The target is a bacterial bAvd-like domain-containing protein. Its site is a mostly helical surface where leucine, valine and isoleucine side chains lie among polar and charged ones. The binder is an 88-residue minibinder. All structures and binding changes here are computed, not measured.

Target sequence: MKYPKIERYSLGQMTQAKILELVECVLTASSTPERSRVEILFRASALLDLVKLQIRLGYEVQALNEKYYLTLQTKLQEIGKMLGGWIKTTTKGAR

Starting binder: MSFPASLLERLVELLYDVVKYDKGGKSPKAIRMYDMFEFIFESFANGGMSEEEALKLFKAFIEEMKEILKEAEEEEEFSEEEEEEEEQ

Modelled complex:
């Protein structure tokens, strides 16, 4: 069951809320002892995956035009590389 | 790596792009909060602020953004037309 305009508007707000949760998670990880940080970073990774899905859905329902979608995808790839690198470094130190 | 500066900057840039695209600059509170973030980040990057001070201000930024998003959701349920031209 799909409701085009109301769902598109709510999806945008949900995406903003999830990005904000991700920012908060990253800040929490930066102030958490390394031995406990890995779990928080995995949660950040899951939040990033959700944001990626939300942005893809926004494009599929035509709430985002192609130029904006490609720009956001480039930023998401950069964020993913940075977060992934932090997880690998922290995992090697903790495990 | 020097995690927080670069990753945090990219995340806030992503948030700002989504806010601008979705709201189109019609949310002055969200725009002011992004400007505040840039000010804090630039001060930290230029050595004018310690990491501890920057983290404290970034956390305050997060709490304020949570309120802005919550207010937008409540206004959407009842009324979306908030007169912002009454105040300066």
């Amino acid at each position: 069951m799909k409701y085009p305009k109301i769902e598109r508007y709510s999806l945008g707000q949900m995406t903003q809320a999830k990005i904000l949760e991700l920012v908060e998670c990253v800040l929490t990880a930066s102030s958490t002892p390394e031995r406990s940080r890995v779990e928080i970073l995995f949660r950040a990774s899951a939040l990033l995956d959700l944001v990626k899905l939300q942005i893809r859905l926004g494009y599929e329902v035509q709430a985002l035009n192609e130029k904006y979608y490609l720009t956001l995808q480039t930023k998401l790839q950069e964020i993913g590389k940075m977060l992934g690198g932090w997880i690998k470094t922290t995992t090697k130190g903790a495990r | 790596m020097s995690f927080p500066a670069s990753l945090l900057e990219r995340l806030v840039e992503l948030l700002y792009d989504v806010v601008k695209y979705d709201k189109g600059g019609k949310s002055p509170k969200a725009i002011r909060m992004y400007d505040m973030f840039e000010f804090i980040f630039e001060s930290f990057a230029n050595g004018g602020m310690s990491e501890e001070e920057a983290l404290k201000l970034f956390k305050a930024f997060i709490e304020e953004m949570k309120e802005i998003l919550k207010e937008a959701e409540e206004e959407e349920e009842f009324s979306e037309e908030e007169e912002e031209e009454e105040e300066q």

## Variant 1: F3→Y, L15→F

Binder F3 rests against target S30, and binder L15 against target Q16 and I19. Under these swaps, predicted affinity moves downward. The variant cannot be placed reliably, leaving the cause open.

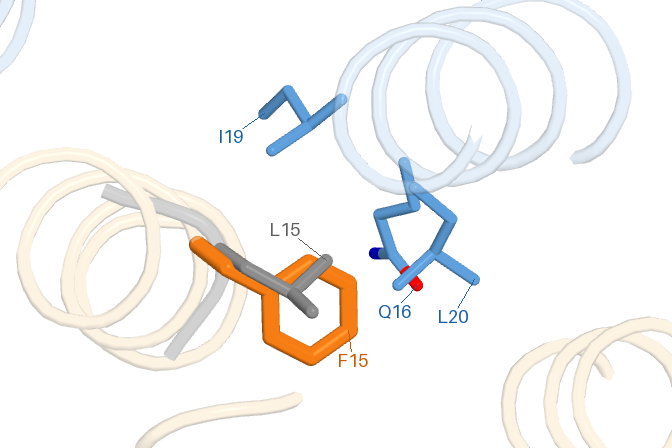
L15→F near target Q16, I19 and L20, with the old side chain gray, the new one orange and target residues blue. These views use one predicted model apiece and draw its polar contacts as dashes; only those that persist from model to model count as bonds in the text.

## Variant 2: L15→F, E76→R

The same L15 swap accompanies a charge reversal at binder E76, which touches target Y9. In this model, the pair leaves the binder about as good at binding. Both replacements keep their partners, although binder Y21 loses a hydrogen bond to the target A63 backbone. Phenylalanine seems tolerable at 15 here. The starting design stays.

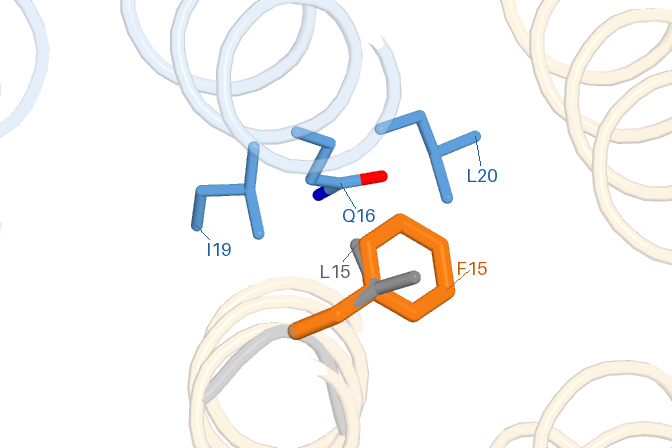
L15→F beside target Q16, I19 and L20.

## Variant 3: F58→E, E76→D

Binder F58 lies against target L27, and binder E76 against target Y9. The bottom line is poorer predicted binding. No dependable pose emerges, but a carboxylate is plausibly a poor substitute for a ring beside leucine.

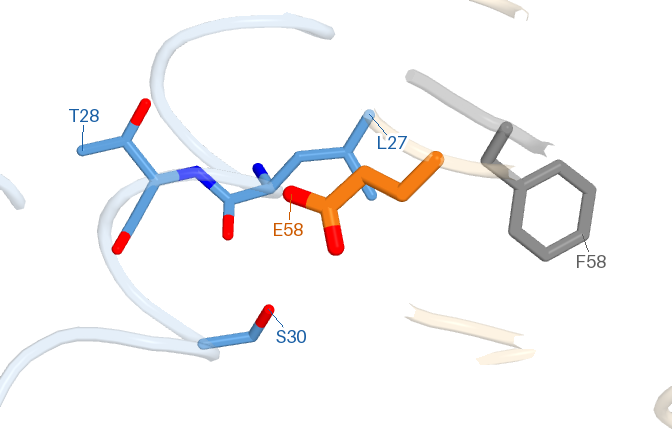
F58→E, laid onto the earlier design's pose, with target L27, T28 and S30.

## Variant 4: L11→Y, K66→R

Binder L11 nestles among target L22, V23, V26 and I79; binder K66 touches target L20 and forms a salt bridge with E24. Against the best design so far, the predicted hold is much looser. The pose is uncertain. Tyrosine may be too large and polar for that hydrophobic patch, though arginine could contribute.

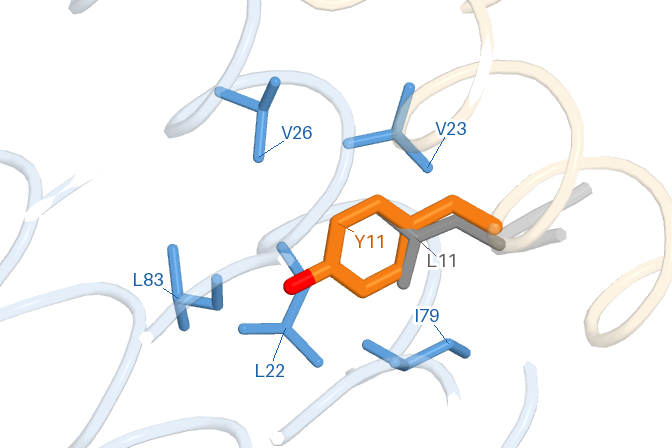
L11→Y among target L22, V23, V26, I79 and L83.

## Variant 5: L55→K, I62→V, M65→Q

Binder L55 grazes target L27 and S30, binder I62 contacts target L20, V23, E24 and L27, and binder M65 meets target L20. With these swaps, binding is expected to strengthen greatly. K55 hydrogen-bonds to the target S30 backbone, V62 retains only target V23, and Q65 keeps target L20. Binder L15, V18 and L69 gain target L20, T15 and Q13, respectively. A smaller residue at 62 may let the helices settle closer, but no swap is isolated. All three carry forward.

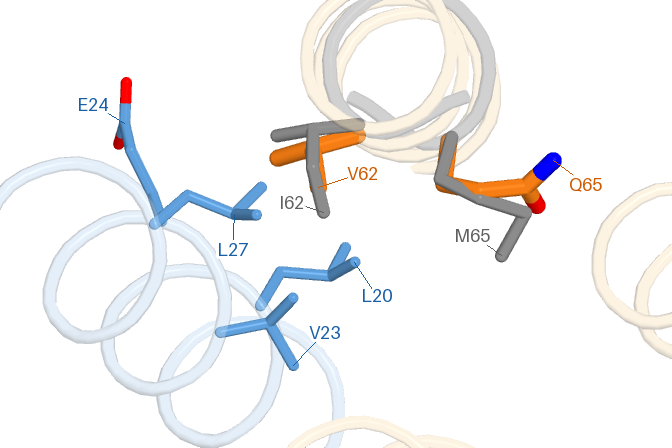
I62→V and M65→Q facing target L20, V23, E24 and L27.

## Variant 6: E13→P, L15→D

Binder E13 only brushes target K75, while binder L15 contacts target Q16, I19 and L20. The complex is predicted to bind far less tightly than the best design so far. Its arrangement is unresolved. Proline probably disrupts the binder's first helix, and aspartate would put a charge against hydrophobic side chains.

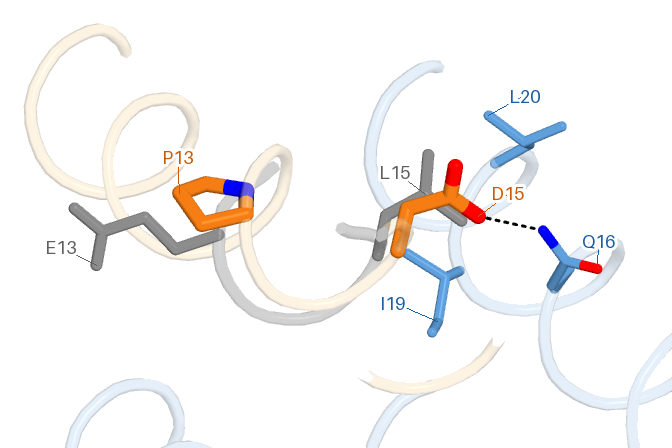
L15→D and E13→P, with target Q16, I19 and L20.

## Variant 7: E76→W, E77→Q

Binder E76 touches target Y9; binder E77 has no stable partner. Under these swaps, modelled affinity falls. W76 spreads across target K5, I6 and Y9, while Q77 stays unengaged. The broader contact does not explain the decline.

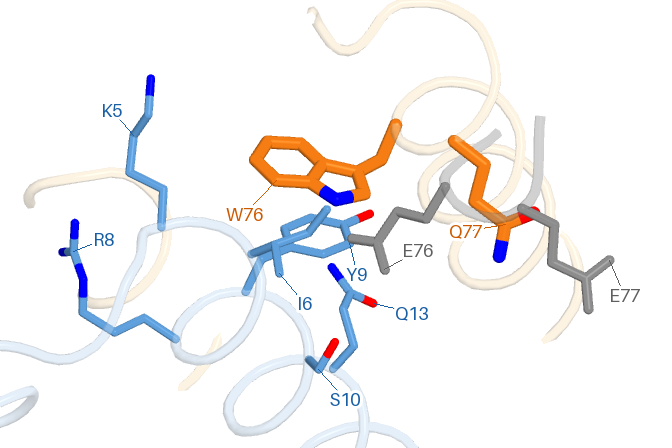
E76→W and E77→Q with target K5, I6, R8, Y9, S10 and Q13.

## Variant 8: L15→F, K59→Y

Binder L15 contacts target Q16, I19 and L20, and binder K59 skims target L27. In this model, the swaps appear to leave the binder worse at binding. F15 keeps its partners and Y59 settles against target L27, which binder F3 loses. Because L15→F was tolerated in variant 2, the tyrosine or the changed background may be responsible.

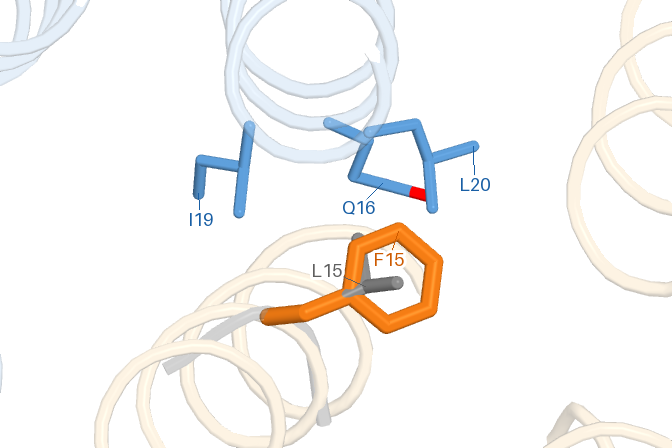
L15→F against target Q16, I19 and L20.

## Variant 9: L11→H, L15→I

Binder L11 sits among target L22, V23, V26 and I79, and binder L15 beside target Q16, I19 and L20. The predicted result is much poorer binding. No trustworthy pose is available. Histidine, like tyrosine earlier, may bring unwelcome polarity to position 11, although the isoleucine cannot be excluded.

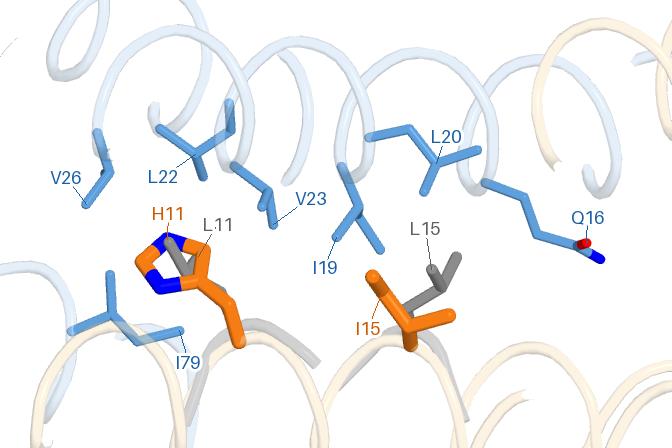
L11→H and L15→I with target Q16, I19, L20, L22, V23, V26 and I79.

## Variant 10: Y21→F, D22→F

Binder Y21 leans on target L64 and Y68, while binder D22 makes only glancing contact with target G12 and Q16. Compared with the best design so far, the modelled hold is firmer. F21 contacts target Y68, T71 and L72, and F22 reaches target L11, G12, G58, A63 and L64. The rings probably cover nonpolar surface that aspartate could not use, with the target's glycines leaving room. Both swaps carry forward.

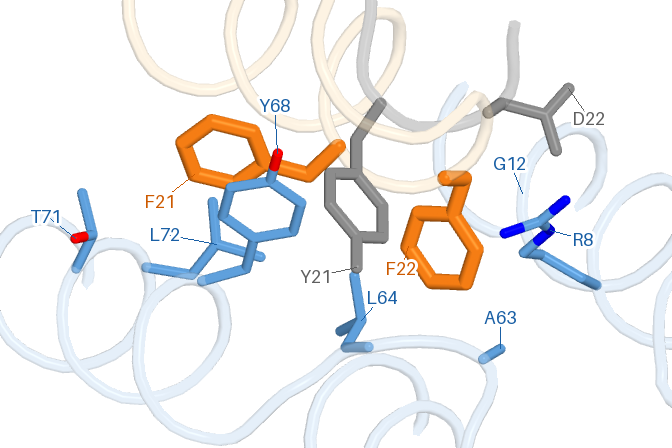
D22→F and Y21→F with target R8, G12, A63, L64, Y68, T71 and L72.

## Variant 11: K66→R, S79→E

Binder K66 touches target L20 and pairs with E24; binder S79 has no lasting contact. When these swaps are applied, predicted binding weakens sharply. R66 keeps both partners and adds a salt bridge to target E21, and the new binder E79 grazes target K5. Binder L11 loses target V26, but so it does in other settings, and the contacts leave the size of the drop unexplained.

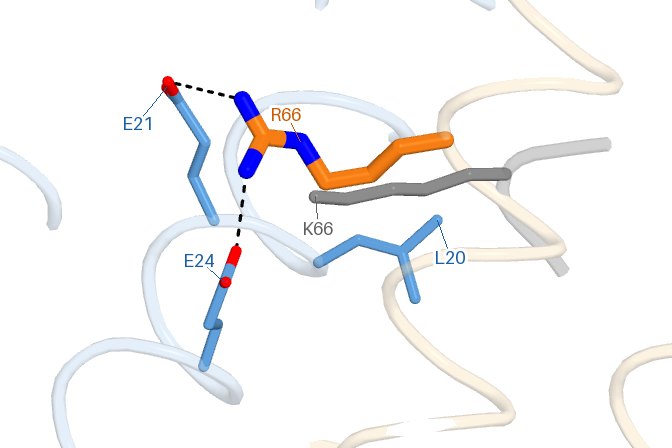
K66→R near target L20, E21 and E24.

## Variant 12: V19→A, F21→I

Binder V19 touches target Q16, and binder F21 touches target Y68, T71 and L72. The complex is expected to bind much less tightly than the best design so far. A19 keeps target Q16, while I21 trades target T71 for L64. Binder D17 loses its packing against target K75, and binder L11 loses target V26. The smaller side chains may fill this region less well.

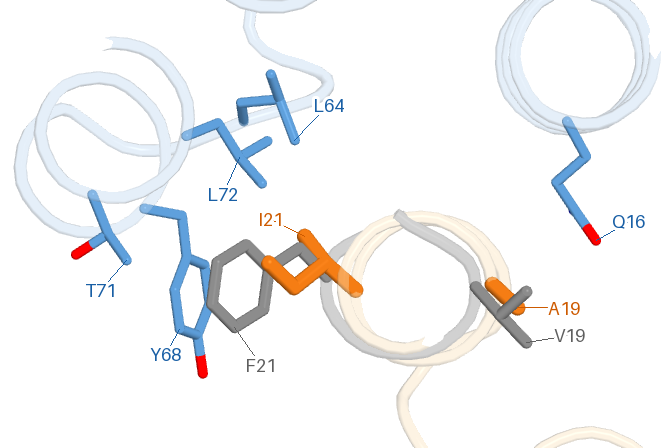
F21→I and V19→A with target Q16, L64, Y68, T71 and L72.

## Variant 13: K26→E, F41→L

Neither binder K26, in a loop, nor binder F41, in the second helix, touches the target consistently. Under these swaps, predicted affinity rises. The replacements also stay off the interface. Binder L8 gains target V26 and binder F58 gains target V23, while binder F3 and L11 lose target L27 and V26, respectively. Any benefit is probably indirect, through the binder's shape or charge. Both swaps carry forward.

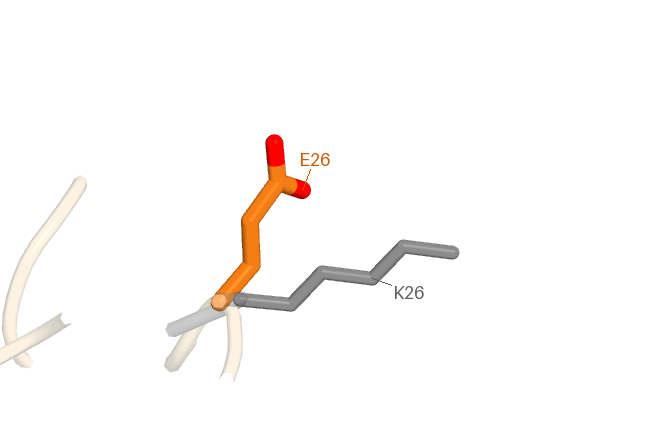
K26→E, with no target residue close enough to draw.

## Variant 14: K59→R, E76→F

Binder K59 contacts target L27; binder E76 contacts target Y9 and hydrogen-bonds to S10. In this model, binding appears essentially unchanged. R59 adds a hydrogen bond to target T28, while F76 gives up target S10 and lies against I6 and Y9. Gains and losses may cancel, and neither swap is kept.

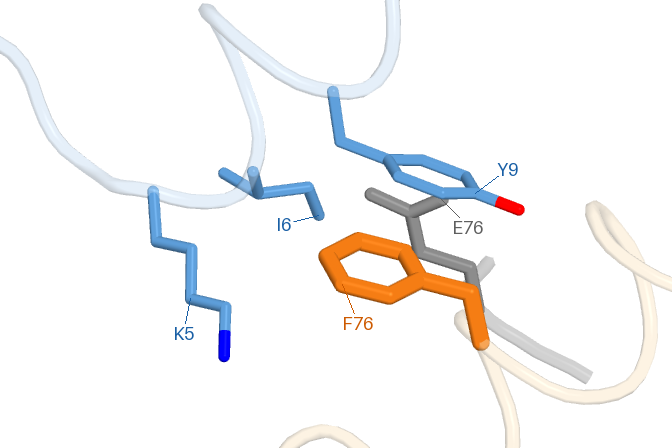
E76→F with target K5, I6 and Y9, the old binder laid onto the new pose.

## Variant 15: P4→L, L11→I

Binder P4 contacts target V26, S30 and W86, and binder L11 contacts target L22, V23 and I79. The net prediction is poorer binding. I11 keeps its partners, but L4 retains only target S30. Binder F3 picks up target M82 and W86, and binder R10 loses M82. Proline may help hold this loop in a favorable shape.

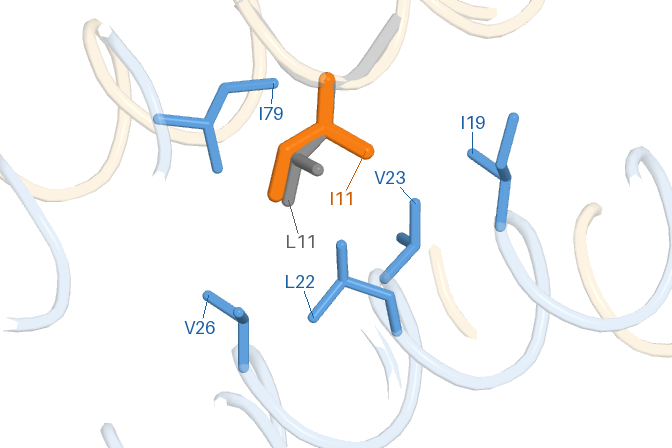
L11→I among target I19, L22, V23, V26 and I79.

## Variant 16: P4→L, K23→P

Binder P4, against target V26, S30 and W86, is swapped alongside binder K23, which has no steady partner. Relative to the best design so far, the computed hold is far looser. L4 again keeps only target S30. P23 touches target A63, but binder L8 and V18 lose target V26 and L72, respectively. The new proline may distort the first helix, compounding the loop change.

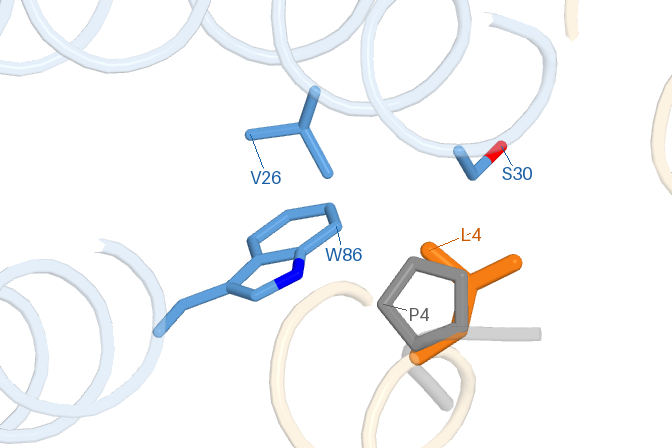
P4→L near target V26, S30 and W86.

## The resulting design

Variant 13 is the best overall, with a confidently modelled interface and far stronger predicted binding than the start. It carries Y21→F, D22→F, K26→E, F41→L, L55→K, I62→V and M65→Q.

Final binder: MSFPASLLERLVELLYDVVKFFKGGESPKAIRMYDMFEFILESFANGGMSEEEAKKLFKAFVEEQKEILKEAEEEEEFSEEEEEEEEQ

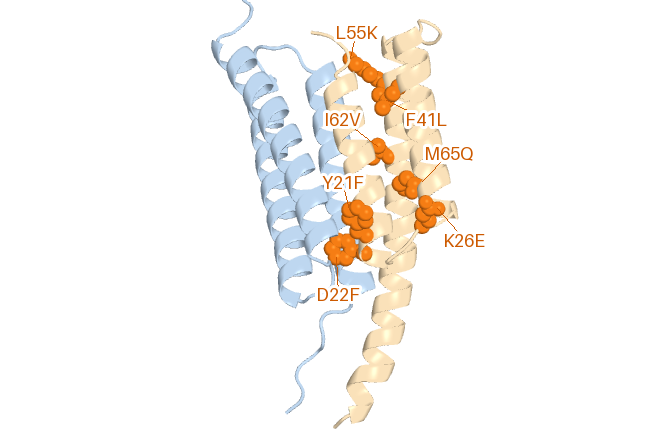
The final complex, with the target pale blue, the binder pale orange and side chains that differ from the start as orange spheres.

## What the predictions favor

The predictions favor a hydrophobic face on the binder's first helix: L7, L8, L11, L14, L15 and V18 cover the target surface around I19, V23, V26 and I79. Binder P4 anchors one end at target W86. At the other, phenylalanines suit binder positions 21 and 22, facing target Y68 and L72, and target G12, A63 and L64, respectively.

On the binder's third helix, the favored combination is F58 and a compact V62 against target V23, Q65 against target L20, and K55 at the target S30 backbone. Binder D17 and K66 supply salt bridges to target K75 and E24. Position 76 seems more permissive.

Changes to avoid include polar rings at binder position 11, acids at 15 or 58, prolines in the first helix, leucine at 4, arginine at 66 and shrinking 19 and 21 together. Each was tested alongside another swap, so individual blame remains an inference. Extra contacts alone do not ensure stronger predicted binding.